Q: The target is a Fur family transcriptional regulator from Siphonobacter, possibly just one domain of it: MHSINHRIDAYCMERGIRKSIKRNQVATVLERIHESMDAEQVWLLLKKNHFQISIGAVYQALNWLVEHGFVEKQIQSDRKFIYQLSSSELNTSSVSGNEHSL

The starting binder is a nanobody, numbered sequentially along its chain: DVQLVESGGGLVQPGGSLRLSCAYSGSTSNIYEVDWYRQAPGKERELVAGIVSLGGLFADSTNYADSVKGRFTISRDSAKNTVYLQMNSLKPEDTAVYYCNAKSIRSGRTYDYWGQGTQVTVSS

This is the structural model for those sequences.
Amino acid sequence: MHSINHRIDAYCMERGIRKSIKRNQVATVLERIHESMDAEQVWLLLKKNHFQISIGAVYQALNWLVEHGFVEKQIQSDRKFIYQLSSSELNTSSVSGNEHSL
Amino acid sequence: DVQLVESGGGLVQPGGSLRLSCAYSGSTSNIYEVDWYRQAPGKERELVAGIVSLGGLFADSTNYADSVKGRFTISRDSAKNTVYLQMNSLKPEDTAVYYCNAKSIRSGRTYDYWGQGTQVTVSS
């Protein structure tokens, strides 16, 4: 069982791409919630867990994750996008039990 | 649909202690945060304490209103789907109805669920 962070790190190593803790943390939130979220919701959850990050950096991380196939972007309403791990990543990210709930 | 039931309220003398419980049930899989709020008569509902669980690589995160720091402790028992508020060194100013609030996300929307509240009265 490999977390989304492990898969992103492996992907970056294979292609000579510099790692980013911001990308990894954004992806981890999407993995935990296992639901579509907008950028502000991702940002708020990261801040509630004491991770310092600007909303602009969240957008940059999400855009990178979409570009590289880890995240799918959908229009929820006029000019509002929601984000979720791609279907392949959701299936691979399965973890035993109810680790996604309080 | 999520149901929340608060319990543990009551009458206590200043300096005393109470432990509130918030049991949640129903469609609870996407609950990521549980908060305690309180509301005194004639006042707005205010956040008292909260606990956020993102799981995986994240430790639980707790936060407290300045007025209760060092006296109140929020905790959880995920096996029982219950969040607790331990209230020590109670003051008359803590008198209020205490509400449990749970937050979830589904399809880009945040959902808030509320219990009916439990009365806490701190008086001689």

Where do they meet?

A: The site spans the target's helical residues Q25 to I33 and Q41 to N49, the loop around E35 between them, strand residue Q76, and the tail ending at L102. Every structure and outcome here is a computed prediction, with no laboratory measurement behind it.

Q: The first step is E33G, in the binder's CDR1, where E33 forms a salt bridge with target K48. Is it a predicted upgrade?

A: No, it's a downgrade. Glycine only grazes target L102, and losing the charge pair probably explains the drop.

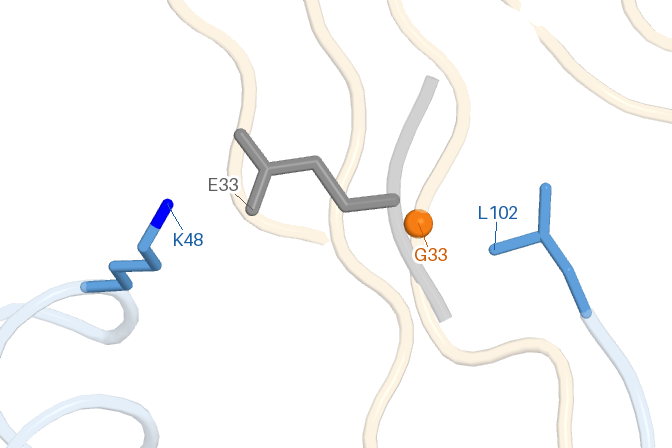
E33G near target K48 and L102, with the old side chain gray, the new one orange and target residues blue. Dashes in these pictures mark polar contacts in a single prediction; the discussion ignores those that don't recur across predictions.

Q: Next come S29V and G108D together. Binder S29 brushes target H100 and S101, while G108, in CDR3, hydrogen-bonds through its backbone to target S36 and Q41. Do they disrupt association?

A: No, predicted association is essentially unaffected. V29 skims target N98, and D108 keeps those bonds while adding a salt bridge to target K80. Binder V52 and S107 lose contacts with target K48 and Q76, respectively, so gains and losses may cancel.

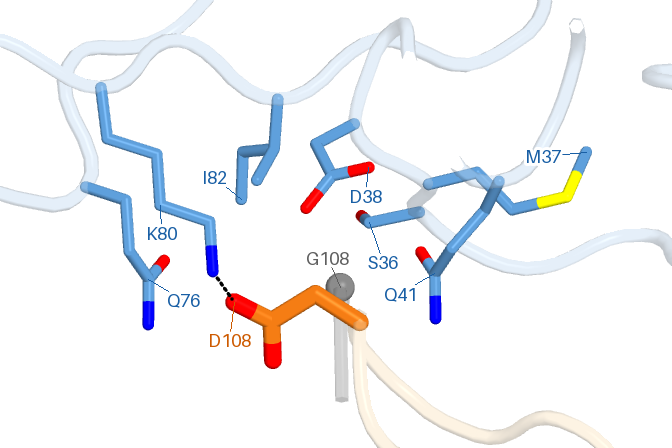
G108D with target S36, Q41 and K80.

Q: Binder N30, in CDR1, hydrogen-bonds to target E35. Is the N30K variant predicted to bind more strongly?

A: Yes, it appears to. Lysine lies against E35 and forms a salt bridge, so complementary charge likely helps. N30K is carried forward.

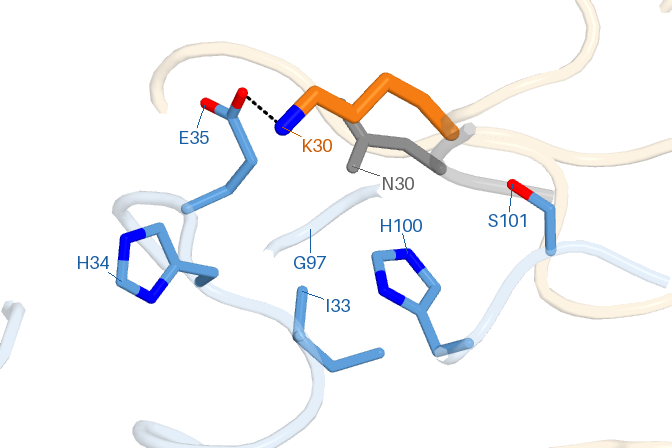
N30K with target I33, H34 and E35.

Q: Binder G56, in CDR2, lightly touches target R32 and E99. Does G56P compromise predicted binding relative to the best design so far?

A: Yes, it does. Proline finds no lasting contact, and binder L54 loses its contact with target I33. The rigid ring may distort the loop.

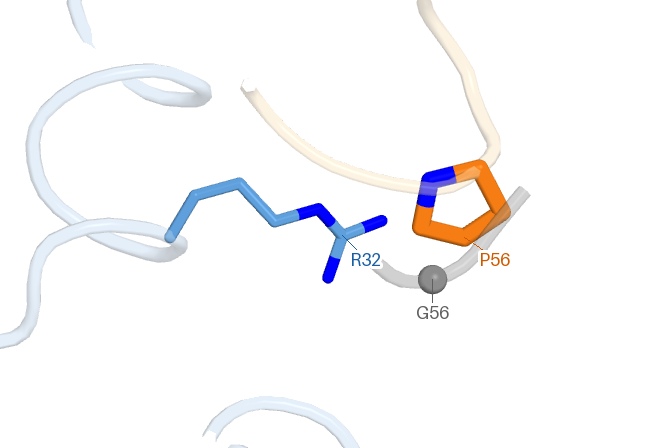
G56P beside target R32.

Q: The backbone of binder S107, in CDR3, hydrogen-bonds to target E35 and Q76. How does predicted affinity change with S107K?

A: It holds steady. Both bonds persist, probably because they do not depend on the side chain. Serine stays.

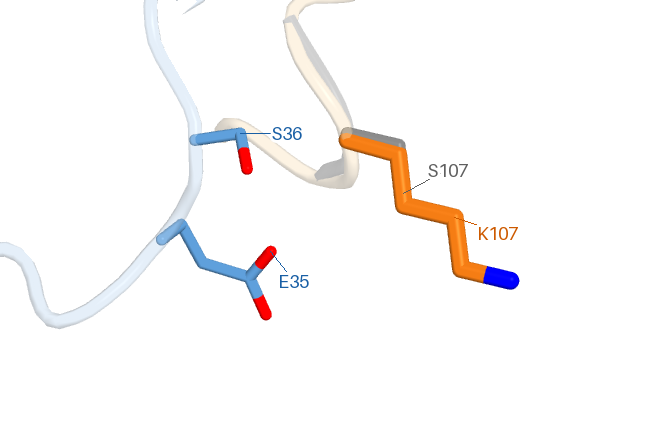
S107K with target E35 and S36.

Q: Binder L54, in CDR2, rests against target R32 and I33, and its backbone bonds to R32. Is the L54R variant a stronger binder?

A: No, it is predicted to be far weaker, and cannot be placed reliably on the target. Arginine presumably suits neither the nonpolar I33 nor the positive R32.

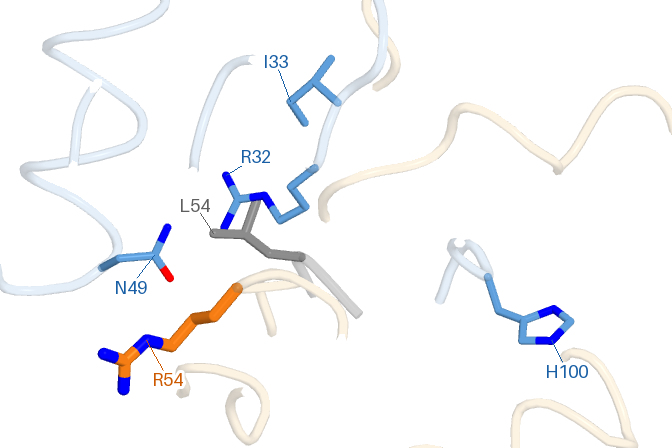
L54R with target R32, I33 and N49.

Q: S53A and L57I come together in CDR2. Binder S53 contacts target L102, and L57 has no consistent partner. Is the pair an upgrade?

A: Yes, a predicted upgrade, and both are kept. A53 still meets L102, while I57 reaches target T28. Better nonpolar packing is plausible, but neither replacement can be credited alone.

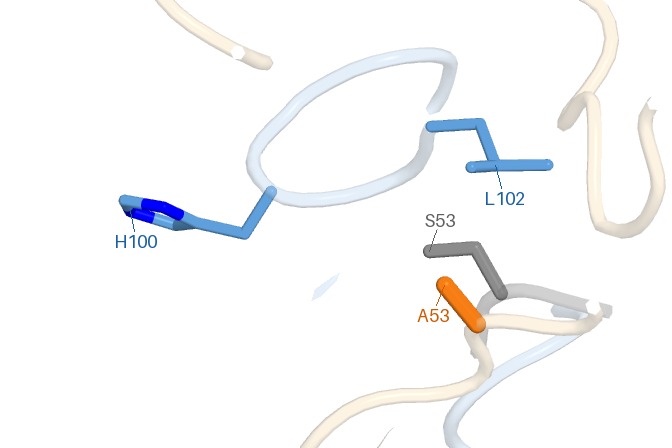
S53A with target H100 and L102.

Q: Binder I51, in CDR2, just grazes target L102. Does I51L disrupt association?

A: No, modelled association is about the same. Leucine settles against L102, but binder I31 loses its own contact there, suggesting an even trade. It is not kept.

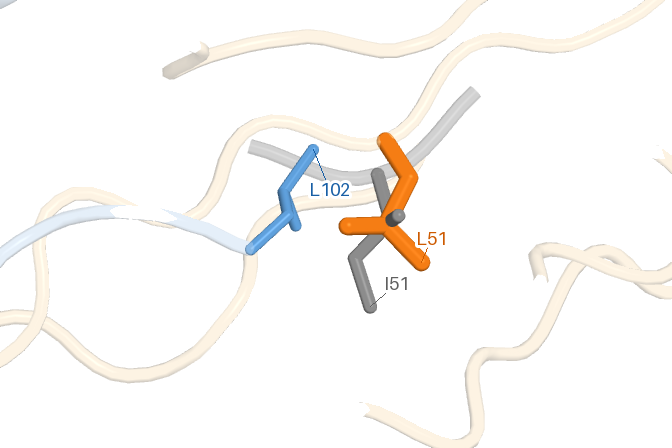
I51L beside target L102.

Q: L54R returns on the updated design, where binder L54 still lies against target R32 and I33 and bonds to R32. Is this variant predicted to bind more strongly?

A: No, it appears far weaker, again without a dependable placement. The neighbouring replacements do not seem to make a long, charged side chain acceptable here.

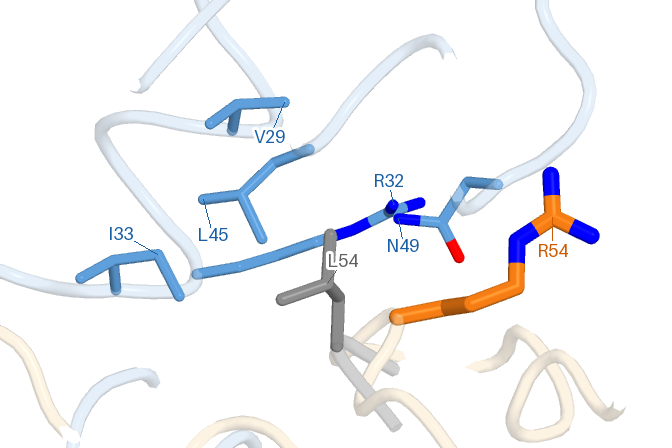
L54R with target R32, I33 and L45.

Q: Binder T110, in CDR3, hydrogen-bonds to target Q41. Does T110N compromise binding?

A: No, it's a predicted improvement and joins the best design so far. Asparagine also bonds to Q41, while binder I105 loses contact with target I33. The contacts do not explain the gain.

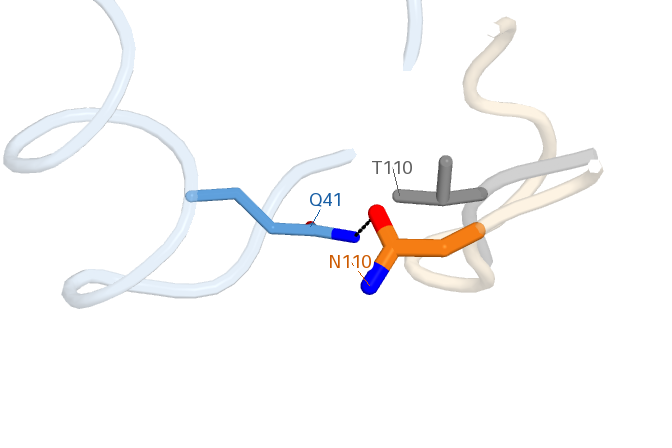
T110N beside target Q41.

Q: Now S29D is paired with S107K. Binder S29 rests on target N98, and the S107 backbone bonds to target E35 and Q76. What happens to predicted affinity?

A: It holds steady. D29 has no stable partner and K107 preserves the backbone bonds, so neither original side chain seems essential. Neither replacement is kept.

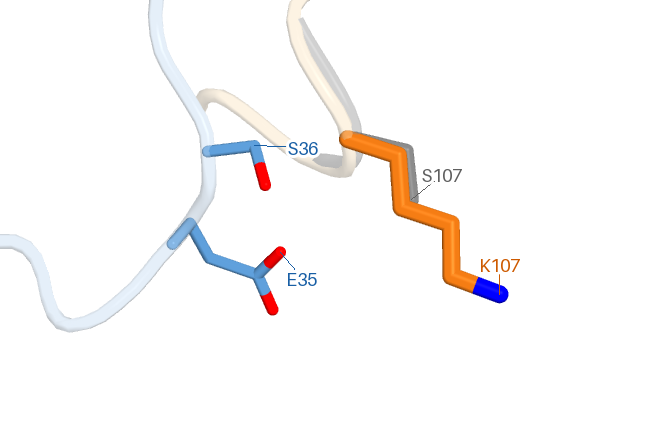
S107K with target E35 and S36.

Q: Binder I31, in CDR1, shares a backbone hydrogen bond with target L102. Is the I31S variant a stronger binder?

A: No, it is predicted to be equivalent. Serine hardly reaches L102, and binder K30 loses its salt bridge to target E35. The contacts leave it unclear why this costs so little. I31 stays.

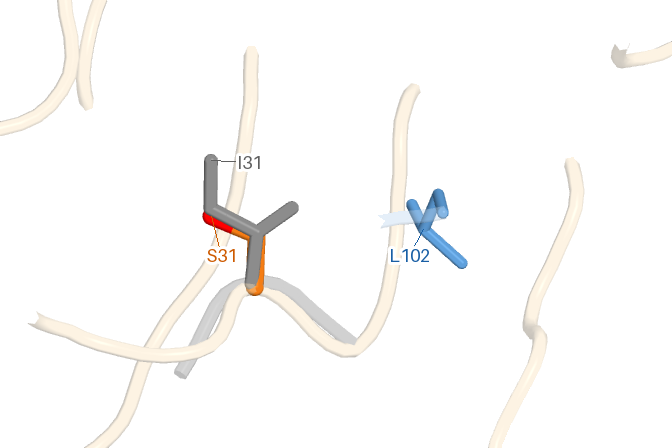
I31S beside target L102.

Q: Binder S29 still contacts target N98. Is S29D alone an upgrade?

A: No, it's a sideways move in the predictions, and is dropped. Aspartate sits near the like-charged target E35, and binder K30 loses its salt bridge. New hydrogen bonds from binder T28, R76 and N81 to the target's tail may compensate.

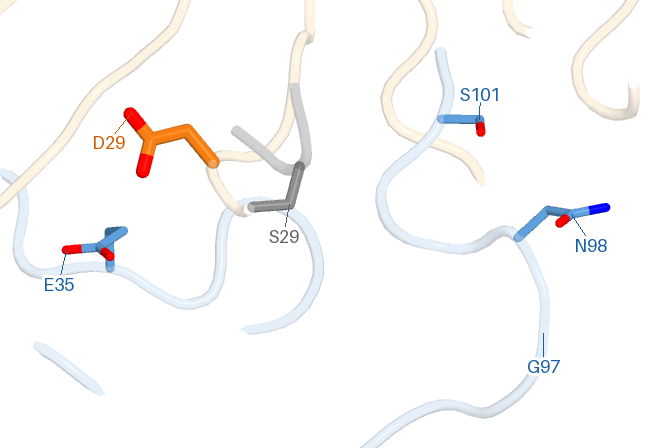
S29D with target E35, N98 and S101.

Q: Binder L54 now nestles against target I33 and L45, with its backbone bonded to R32. Does L54A disrupt association?

A: Yes, predicted association is severely disrupted. Alanine only brushes target R32 and N49. Together with the arginine results, this suggests the position needs a side chain both sizeable and nonpolar.

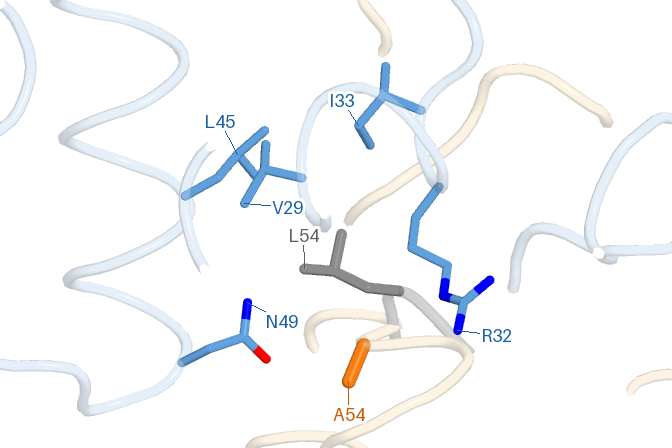
L54A with target R32, I33, L45 and N49.

Q: Binder G55, in CDR2, makes faint contact with target R32. Is the G55E variant predicted to bind more strongly?

A: No, it appears weaker, although glutamate forms a salt bridge with R32 and binder L54 gains contact with target N49. Binder Y24 stops packing against target L102. Perhaps glycine's flexibility matters more than the added charge pair.

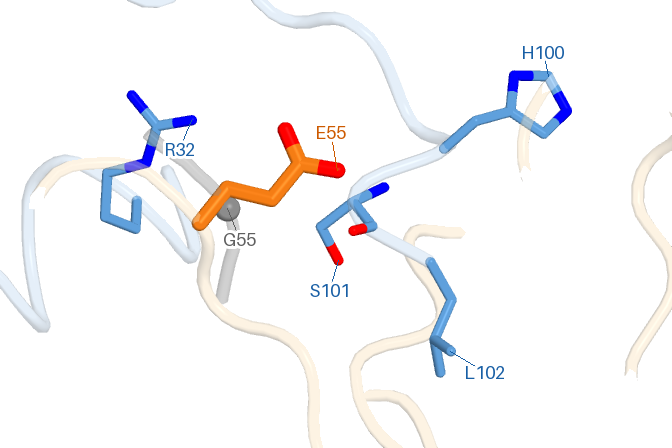
G55E with target R32 and L102.

Q: Next are Y32A and G108P. Binder Y32, in CDR1, lies against target I33 and L45, and the G108 backbone bonds to target S36, Q41 and K80. Do they compromise predicted binding?

A: Yes, badly, leaving no trustworthy model of the complex. Alanine removes an aromatic ring, while proline restricts the backbone and lacks an amide hydrogen to donate. Either or both could be responsible.

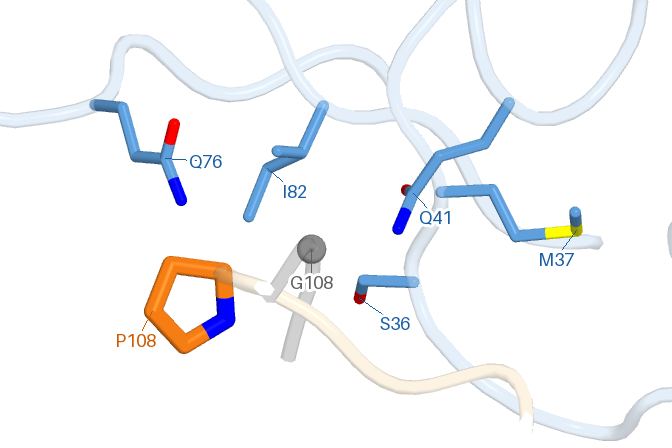
G108P with target S36, M37 and Q41.

Q: Binder G56 has only a glancing contact with target R32. Describe the change in predicted affinity from G56I.

A: It falls. Isoleucine reaches target H100, but binder L54 loses its backbone bond to R32. Both proline and isoleucine disturb L54, suggesting that glycine lets this loop seat properly.

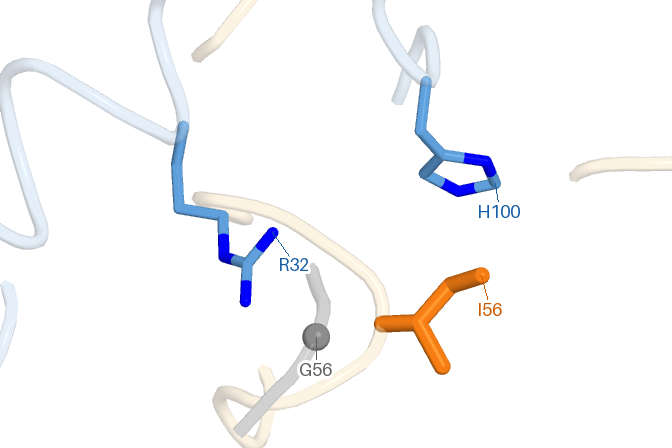
G56I with target R32 and H100.

Q: Binder R106, in CDR3, leans on target E35. Is the R106I variant a stronger binder?

A: No, the predictions make it equivalent. Isoleucine touches E35 too, so the positive charge seems dispensable. R106 stays.

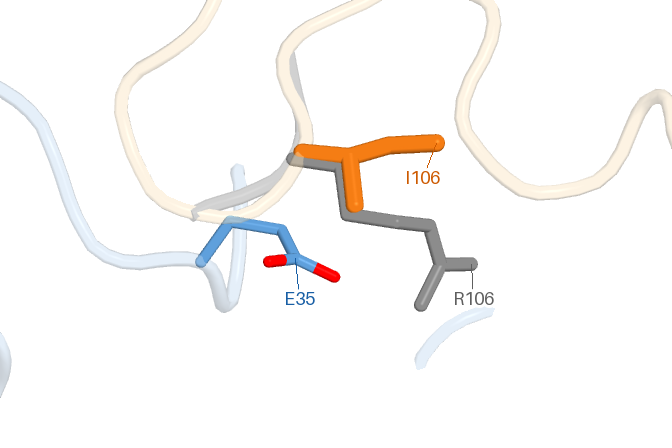
R106I beside target E35.

Q: Binder S29 remains against target N98. Is S29V alone an upgrade over the best design so far?

A: Yes, it's a predicted upgrade, and is kept. Valine packs against target E35, while binder K30 gives up its salt bridge there. Binder Y24 gains contact with target S101, and binder R76 bonds to the L102 backbone. A better-seated tail may help, though S29D gains tail bonds without improving. The earlier neutral result with valine involves G108D and a different background.

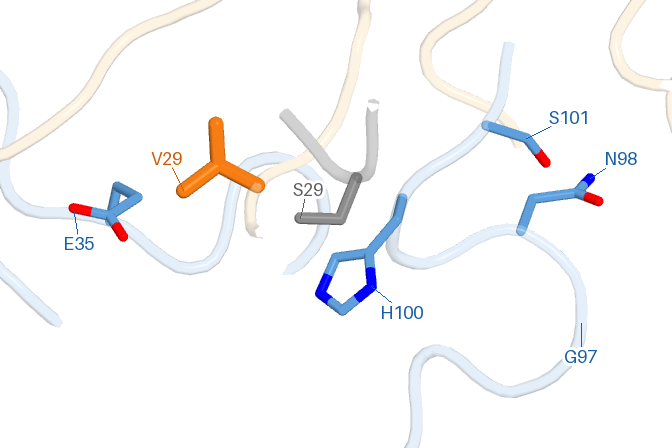
S29V with target E35, N98 and S101.

Q: Which design is best overall?

A: The one carrying S29V, N30K, S53A, L57I and T110N: DVQLVESGGGLVQPGGSLRLSCAYSGSTVKIYEVDWYRQAPGKERELVAGIVALGGIFADSTNYADSVKGRFTISRDSAKNTVYLQMNSLKPEDTAVYYCNAKSIRSGRNYDYWGQGTQVTVSS

It is predicted to bind far better than the start, with a confidently modelled interface.

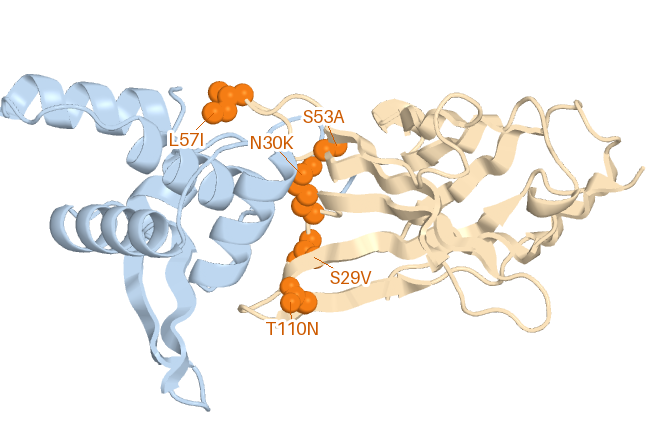
The final complex, with the target pale blue, the binder pale orange and the changed side chains as orange spheres.

Q: What does this target want from a binder?

A: The predictions favor a nonpolar core, with binder L54 and Y32 covering target I33 and L45. Leucine at 54 has the clearest support, since Y32 is never changed alone. Nearby, binder I57 meets target T28, and the untested F58 covers target T28, V29, L46 and F51.

Around that core, they favor an acidic residue at binder position 33 facing target K48, asparagine at 110 facing target Q41, and a CDR3 backbone at 107 and 108 free to bond with target E35, S36 and Q76. Binder Y24, V34, A53 and R76 surround target L102. Valine at binder position 29 and lysine at 30 are also favored, although that lysine ends up bonded to the target's S101 backbone and near the like-charged R32, so its salt bridge is not a lasting feature.

Binder positions 31, 51, 106 and 107 tolerate the replacements tried. The predictions argue against shrinking or charging L54, removing the charge of E33, replacing the glycines at 55 and 56, or combining Y32A with G108P. A new salt bridge alone does not ensure better predicted binding.